The starting design is a 90-residue helical minibinder that rests its second and fourth helices against the target, a response regulatory domain-containing protein from Sporocytophaga.

Target: MNRLILLENSKTSFGSLHRELEERGFLEFRVYNLMKDFINESFQKKEDLYLVVIDSLVADFSMQTLQHLKEKFPDDYLLLVHNIDDRQQQKIAERVGVNNSIIKSSNTADQIKKIFTSLGQKV

Starting design: SILEEKIAYADSLVEKAVDKVKDMKKEGKPPYDIVYYLVDLMEVIAHMLPKQRKYFNKKILKLAYKALELMPPKERKRTLKKLNEFLREQ

Predicted structure:
């Protein structure tokens, strides 16, 4: 696992995953404020595998967009980070077949770091 | 109507938040975790009901300010700064 991608709202607001990762000294990631921008930019025939973290509040989040992401990047690790409406988000995650989903909390950045490190060790 | 259903749902989320905060305190969660949860709730409601967000923010902030009072002074000041930035950006 070579790259960390964050699909989240851009502003420096409370609960910004990129800010929380930076506060913990983790600086090697790319942020997209629209899922479609990542989907359209990434062509790859590249050897790299991505950990793609999707905040369910990102502006163009939908089951359809998430399905498109999974279909285009079937080998990448998709982590859905969702909010307090767990049942609805869990159904979306199950239908799409994302690799993992977690409920957003103050520990989410630490969880992302652990997942990224663990996936990088599996060569 | 769809709007009325969203408002009723937001009301239920705020009611659940009161109990959730009580549970987090019982579990010994840091006050920062309580504020984090409440900000996340404000984000969810603002996404769902952007025009009504200030009404719901007013209710949720009462809980957030009480949680801030539980923090050491330096942490409280830093967290309040983050909270005010969030509110300004909304």
């Amino acid at each position: 696992m070579n790259r960390l991608i964050l699909l989240e709202n851009s502003k420096t607001s409370f609960g910004s995953l990129h800010r929380e990762l930076e506060e913990r000294g983790f600086l090697e990631f790319r942020v997209y404020n629209l899922m479609k921008d990542f989907i359209n930019e990434s062509f790859q025939k590249k050897e790299d595998l991505y950990l793609v973290v999707i905040d369910s509040l990102v502006a163009d989040f939908s089951m359809q967009t998430l399905q498109h992401l999974k279909e285009k990047f079937p080998d990448d690790y998709l982590l859905l980070v969702h909010n307090i409406d767990d049942r609805q988000q869990q159904k979306i995650a199950e239908r799409v077949g994302v690799n993992n989903s977690i409920i957003k909390s103050s520990n989410t950045a630490d969880q992302i770091k652990k997942i990224f490190t663990s996936l990088g060790q599996k060569v | 109507s769809i709007l009325e259903e969203k408002i009723a749902y937001a009301d239920s989320l705020v009611e659940k938040a009161v109990d959730k905060v009580k549970d987090m305190k019982k579990e010994g969660k840091p006050p920062y975790d309580i504020v984090y949860y409440l900000v996340d709730l404000m984000e969810v409601i603002a996404h769902m009901l952007p025009k009504q967000r200030k009404y719901f923010n007013k209710k949720i902030l009462k809980l957030a300010y009480k949680a801030l009072e539980l923090m050491p002074p330096k942490e409280r000041k830093r967290t309040l700064k983050k909270l005010n930035e969030f509110l300004r950006e909304q």

The binder's Tyr32, Val35, Tyr36, Val39, Thr79, Lys82 and Phe86 gather around Phe14, an aromatic residue in a target loop. Helix 2 also reaches the target loops carrying Leu57, Ile84 and Ser106. All structures and outcomes here come from computation, not experiment. Each round modifies the best design so far, called the baseline.

## Round 1

After Y32N and F86I, does the binder bind the target more or less avidly?

Result: Far less avidly, the prediction says. Both original rings touch target Phe14, and without them no reliable binding pose emerges. Smaller side chains probably cover that residue poorly.

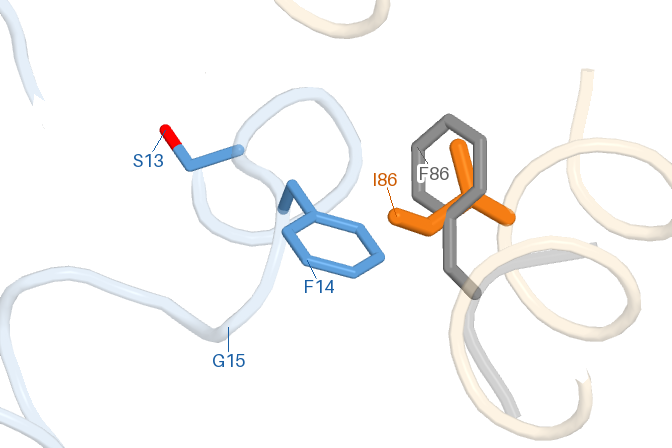
F86I near target Ser13 and Phe14, with the old side chain gray, the new one orange and target residues blue. Only one of the repeated predictions is pictured each time, with dashes for its possible hydrogen bonds; the text goes by what most predictions agree on, which may be fewer bonds.

## Round 2

Is it true that D40F, K82V and E89M would leave binding unaffected?

Result: No, predicted binding drops sharply. The original side chains hydrogen-bond to target Asn83 and Ser13 and form a salt bridge with target Glu23. Their nonpolar replacements cannot do the same, which may be why the variant finds no clear pose.

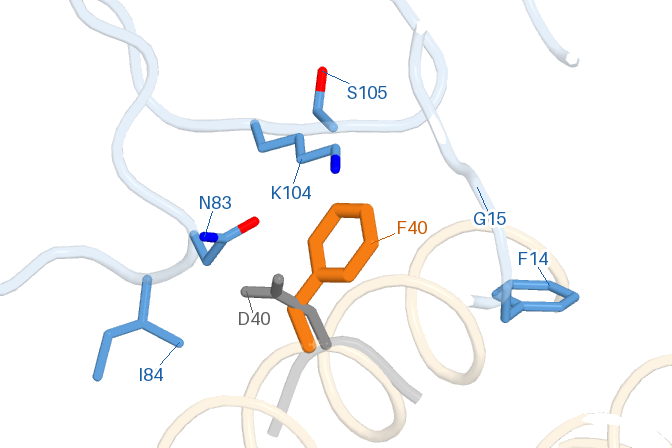
D40F near target Asn83, Ile84 and Lys104.

## Round 3

Should we expect Y32H and E89R to boost binding?

Result: No, expect a steep decline. In the baseline, Tyr32 lies against target Phe14 and Ser106, while Glu89 accepts a hydrogen bond from the target's Ser13 backbone. Arginine cannot fill that acceptor role, but the variant's placement is too uncertain to trace the damage.

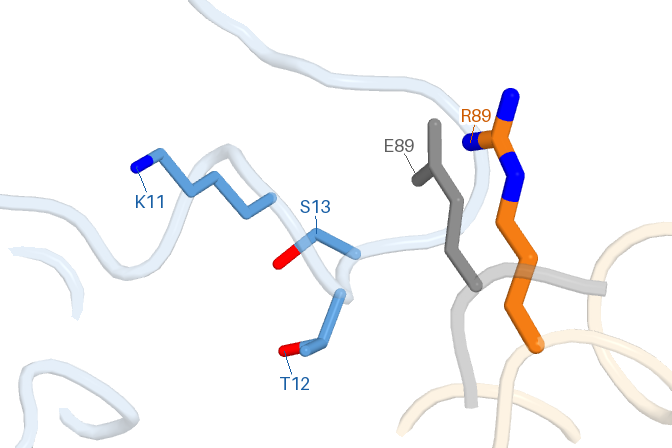
E89R near target Lys11, Thr12 and Ser13.

## Round 4

Suppose we are considering ordering the variant with Y36N and L41F. Does it bind better or worse than the baseline?

Result: Much worse, as modelled, with no dependable pose. Binder Tyr36 touches five target residues and hydrogen-bonds to two, Glu20 and Ser105, a span asparagine is probably too short for. Binder Leu41 only grazes target Ile84, though added bulk there could also hurt.

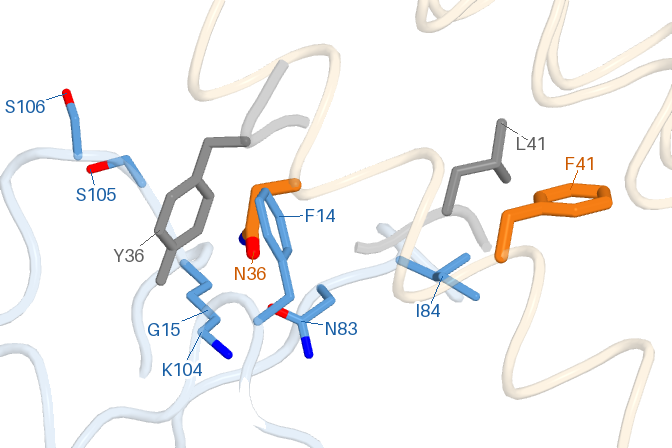
Y36N and L41F near target Phe14, Ile84 and Ser105.

## Round 5

Do E85Q and E89K make the binder hold on more or less avidly?

Result: Less avidly, by the computation. Binder position 85 is marginal before and after, whereas Lys89 loses the glutamate's contact with target Thr12 and its bond to the Ser13 backbone. That loss is the likelier cause.

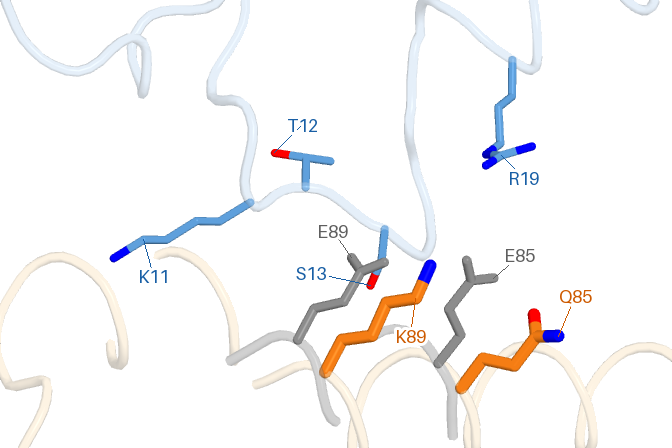
E85Q and E89K near target Thr12, Ser13 and Arg19.

## Round 6

Would D33Y, E85T and E89H leave binding as it is?

Result: No, a large drop is predicted, and the complex becomes uncertain. The replacements remove three carboxylates, two of which hydrogen-bond to target Ser106 and Ser13 and plausibly help position the binder.

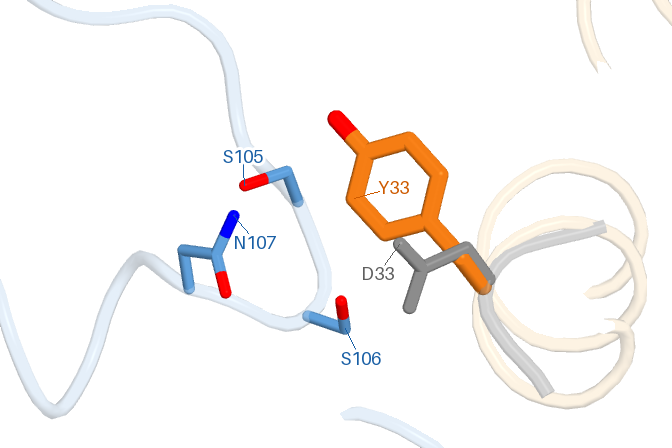
D33Y, laid onto the baseline's pose, near target Ser105, Ser106 and Asn107.

## Round 7

Are T79F and E89S likely to boost binding?

Result: No, expect a severe decline, with no convincing pose. Binder Thr79 already meets target Phe14, so a ring may crowd that spot, and serine may fall short of the target backbone that Glu89 reaches.

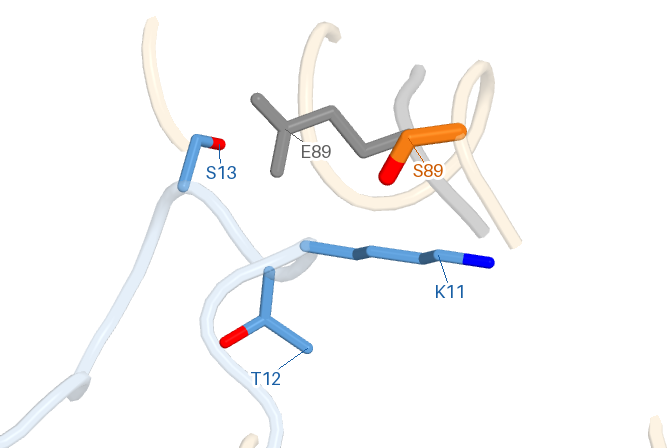
E89S near target Lys11, Thr12 and Ser13.

## Round 8

If we order D40Q with K82L, do we get a better or worse binder?

Result: Better; predicted binding improves, and this becomes the baseline. Binder Gln40 keeps the hydrogen bond to target Asn83 and adds contact with target Lys104, perhaps through its extra length. Binder Leu82 still touches target Phe14 but gives up the salt bridge to Glu23, which therefore seems dispensable.

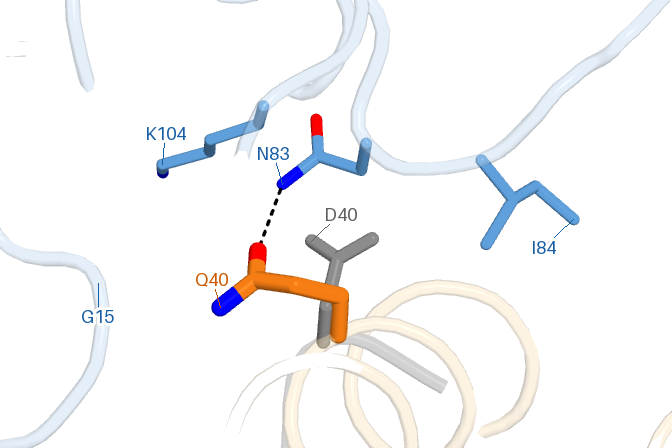
D40Q near target Asn83, Ile84 and Lys104.

## Round 9

After Y36T, H47V and E89Y, is binding more or less avid?

Result: Far less avid in the model, which cannot settle on a pose. Binder Tyr36 and Glu89 each supply several hydrogen bonds, and His47 rests on target Leu57. Losing those bonds is a plausible cause, though no replacement is tested alone.

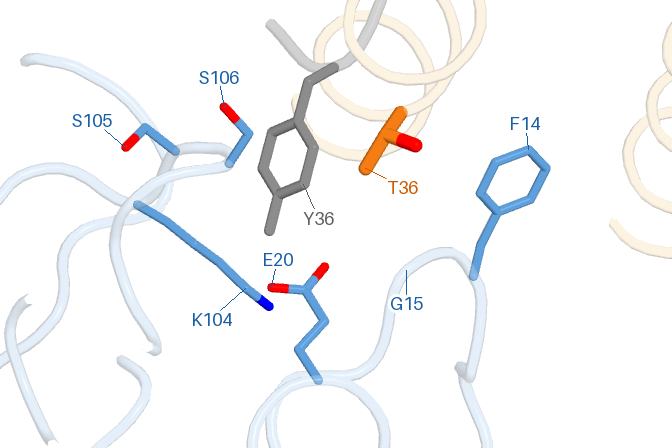
Y36T near target Phe14, Glu20 and Ser105.

## Round 10

Is it true that L13V and E89Y would make no difference?

Result: No, computed binding drops. In helix 1, the shorter Val13 loses contact with target Ile84. Binder Tyr89 still lies against target Thr12 but lacks the glutamate's hydrogen bonds, suggesting that this loop rewards more than touch.

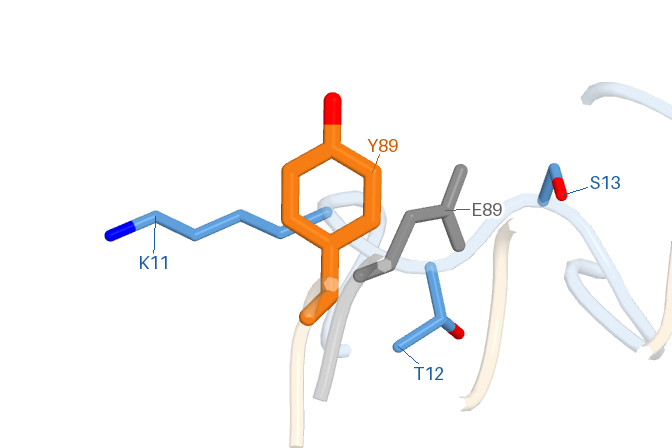
E89Y near target Lys11, Thr12 and Ser13.

## Round 11

Should we expect a boost from L82Q and E85Y?

Result: No, expect a large decline. Binder Gln82 still meets target Phe14, and Tyr85 loses only glancing contacts, so local changes explain little. The unedited Glu89 loses its hydrogen bonds to target Thr12, hinting that helix 4 shifts.

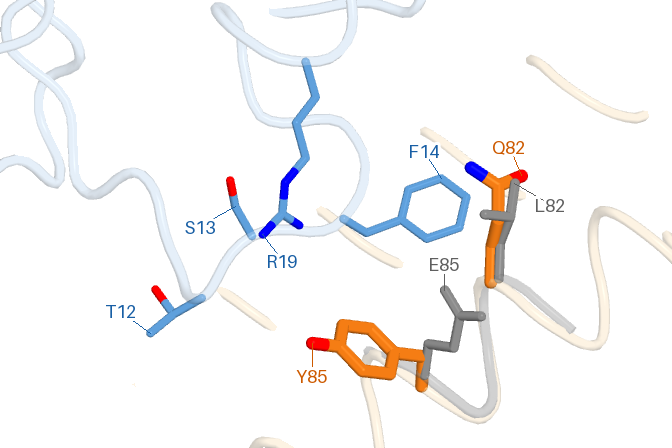
L82Q and E85Y near target Thr12, Phe14 and Arg19.

## Round 12

Would an order for E43K with H47V bring better or worse binding?

Result: Better, as predicted by the model, and both enter the baseline. Binder Lys43 trades a salt bridge with target Lys11 for a hydrogen bond to the target's Phe14 backbone, despite the like charge of target Lys104 nearby. Binder Val47 keeps the contact with target Leu57, a natural nonpolar partner, and Leu41 now settles against target Ile84. These changes apparently outweigh contacts lost by binder Tyr36 and Glu89.

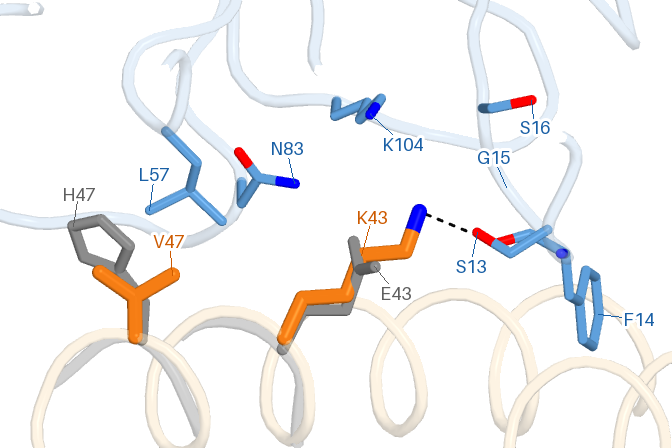
E43K and H47V near target Phe14, Leu57 and Lys104.

## Round 13

With Y36H, V44A and V47Q, does the binder bind more or less avidly?

Result: Less avidly, the model suggests. Binder His36 bonds to target Glu20 but loses tyrosine's bonds to the Gly15 and Ser105 backbones. Binder Gln47 still reaches target Leu57, while the small Ala44 does not, so both polar and nonpolar losses may contribute.

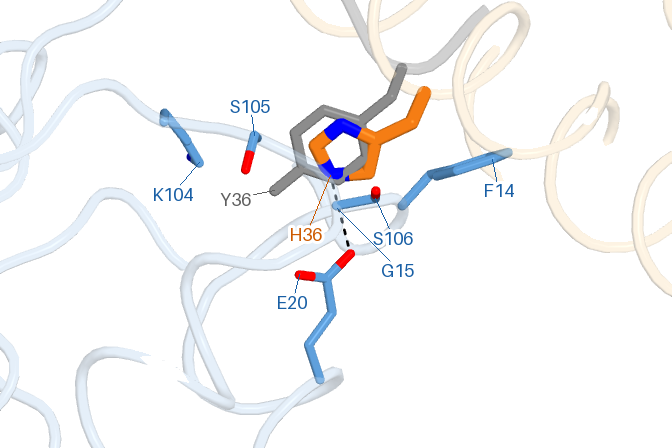
Y36H near target Gly15, Glu20 and Ser105.

## Round 14

Is binding indifferent to K43E and V44R?

Result: No, it is predicted to fall steeply. Binder Glu43 gives up the bond to the target's Phe14 backbone. Binder Arg44 gains backbone bonds to target Ile84 and Asp85, but the binder's positions 13, 41 and 44 all stop packing against Ile84. New hydrogen bonds seem a poor exchange for that nonpolar cluster.

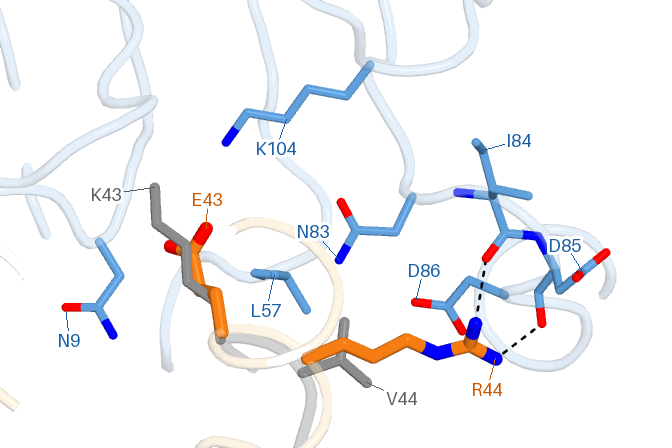
K43E and V44R near target Leu57, Ile84 and Asp85.

## Round 15

Can we expect Y36S and F86H to strengthen binding?

Result: No, expect it to weaken greatly, with no trustworthy pose. Binder Phe86 only brushes the target in this baseline, so suspicion falls mainly on serine's inability to span target Gly15 and Ser105 as tyrosine does.

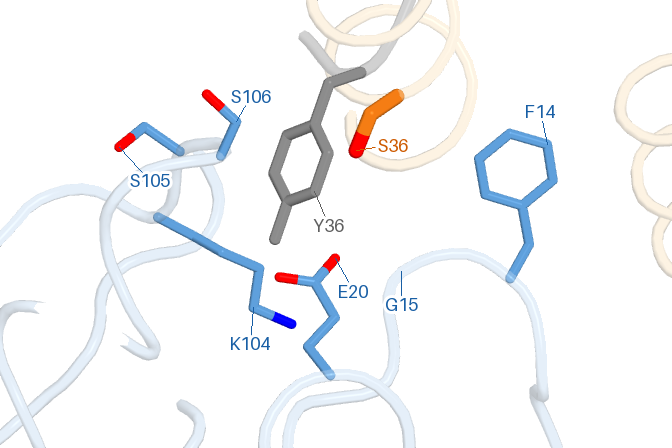
Y36S near target Gly15, Lys104 and Ser105.

## Round 16

Suppose we could order Y36H with Y37F and E85L. Is it better or worse than the baseline?

Result: Far worse in predicted binding. Binder His36 again lacks tyrosine's bonds to the target backbone, and Leu85 loses a salt bridge to target Arg19. Closer contact between binder Phe37 and target Ile84 apparently cannot compensate.

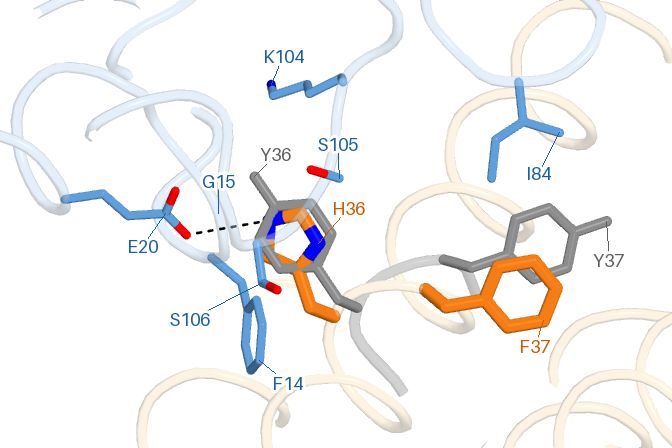
Y36H and Y37F near target Glu20, Ile84 and Ser105.

## Round 17

After E69D, L82K and E85K, is the target bound more or less avidly?

Result: More avidly, by the prediction, and all three are kept. Binder position 69, in helix 3, makes no lasting target contact, and the restored Lys82 touches target Phe14 as leucine does. Binder Lys85 turns a salt bridge with target Arg19 into a pairing of like charges, normally a penalty. Binder Phe86 gains packing against target Thr12 and Phe14, which may help, but the contacts do not fully explain the gain.

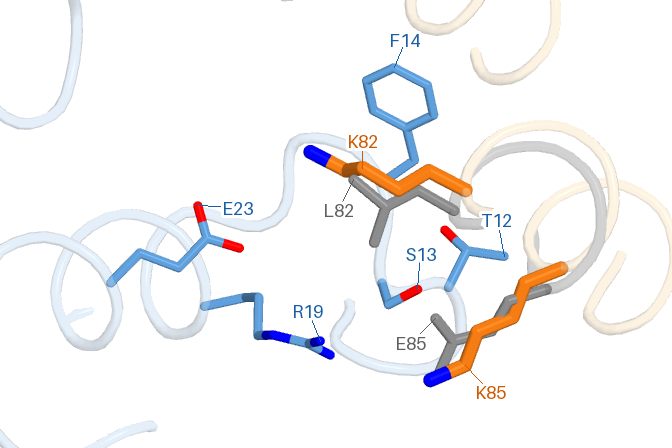
L82K and E85K near target Phe14, Arg19 and Glu23.

## Round 18

Is it true that V44A and L83N would leave binding unaffected?

Result: No, modelled binding drops heavily. Binder Ala44 loses most of valine's contact with target Leu57 and Ile84. In helix 4, the new Asn83 bonds to the target's Phe14 backbone, but binder Val35 loses touch with that residue. Lost packing again seems to outweigh a new hydrogen bond.

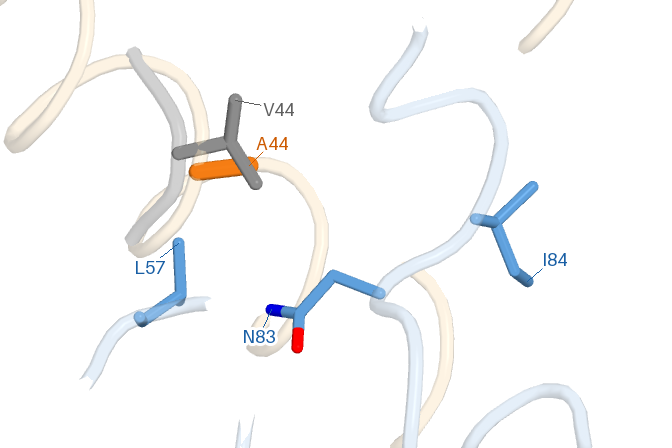
V44A near target Leu57, Asn83 and Ile84.

## Round 19

Should we expect Y36D and F86L to boost binding?

Result: No, expect a major decline, with no well-defined complex. Both original rings pack against the target in the baseline. Aspartate also puts a negative charge where tyrosine meets target Glu20, which may add repulsion.

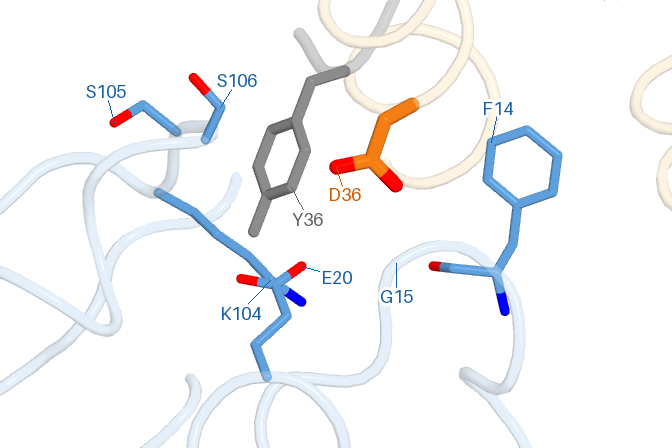
Y36D near target Gly15, Glu20 and Ser105.

## What the target wants

The best design comes from round 17 and is predicted to bind far better than the start. It carries D40Q, E43K, H47V, E69D and E85K, with position 82 back at lysine.

Final design: SILEEKIAYADSLVEKAVDKVKDMKKEGKPPYDIVYYLVQLMKVIAVMLPKQRKYFNKKILKLAYKALDLMPPKERKRTLKKLNKFLREQ

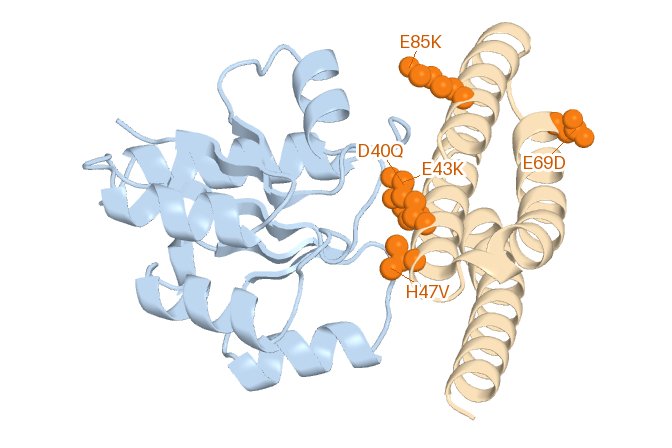
The final complex, with the target pale blue, the binder pale orange and side chains that differ from the start as orange spheres.

Because replacements always come in groups, preferences at single positions are inferences. The predictions favor nonpolar cover for two target patches. Target Phe14 takes rings at binder positions 32 and 86, valines at 35 and 39, and lysine or leucine at 82. Target Leu57 and Ile84 take the binder's aliphatic Leu13, Leu41, Val44 and Val47.

Around these patches, the predictions favor binder side chains that reach the target's loop backbone: Tyr36 to Ser105, Lys43 to Phe14, and Glu89 to Ser13. Glutamine suits binder position 40, beside target Asn83 and Lys104, and binder Asp33 supplies a bond to target Ser106. Salt bridges seem less important, since each improvement gives one up.

The predictions argue against replacing binder Tyr36 or Glu89, swapping out the rings at 32 and 86, and shrinking or charging Val44. Every variant that does so fares worse, even when it gains a hydrogen bond.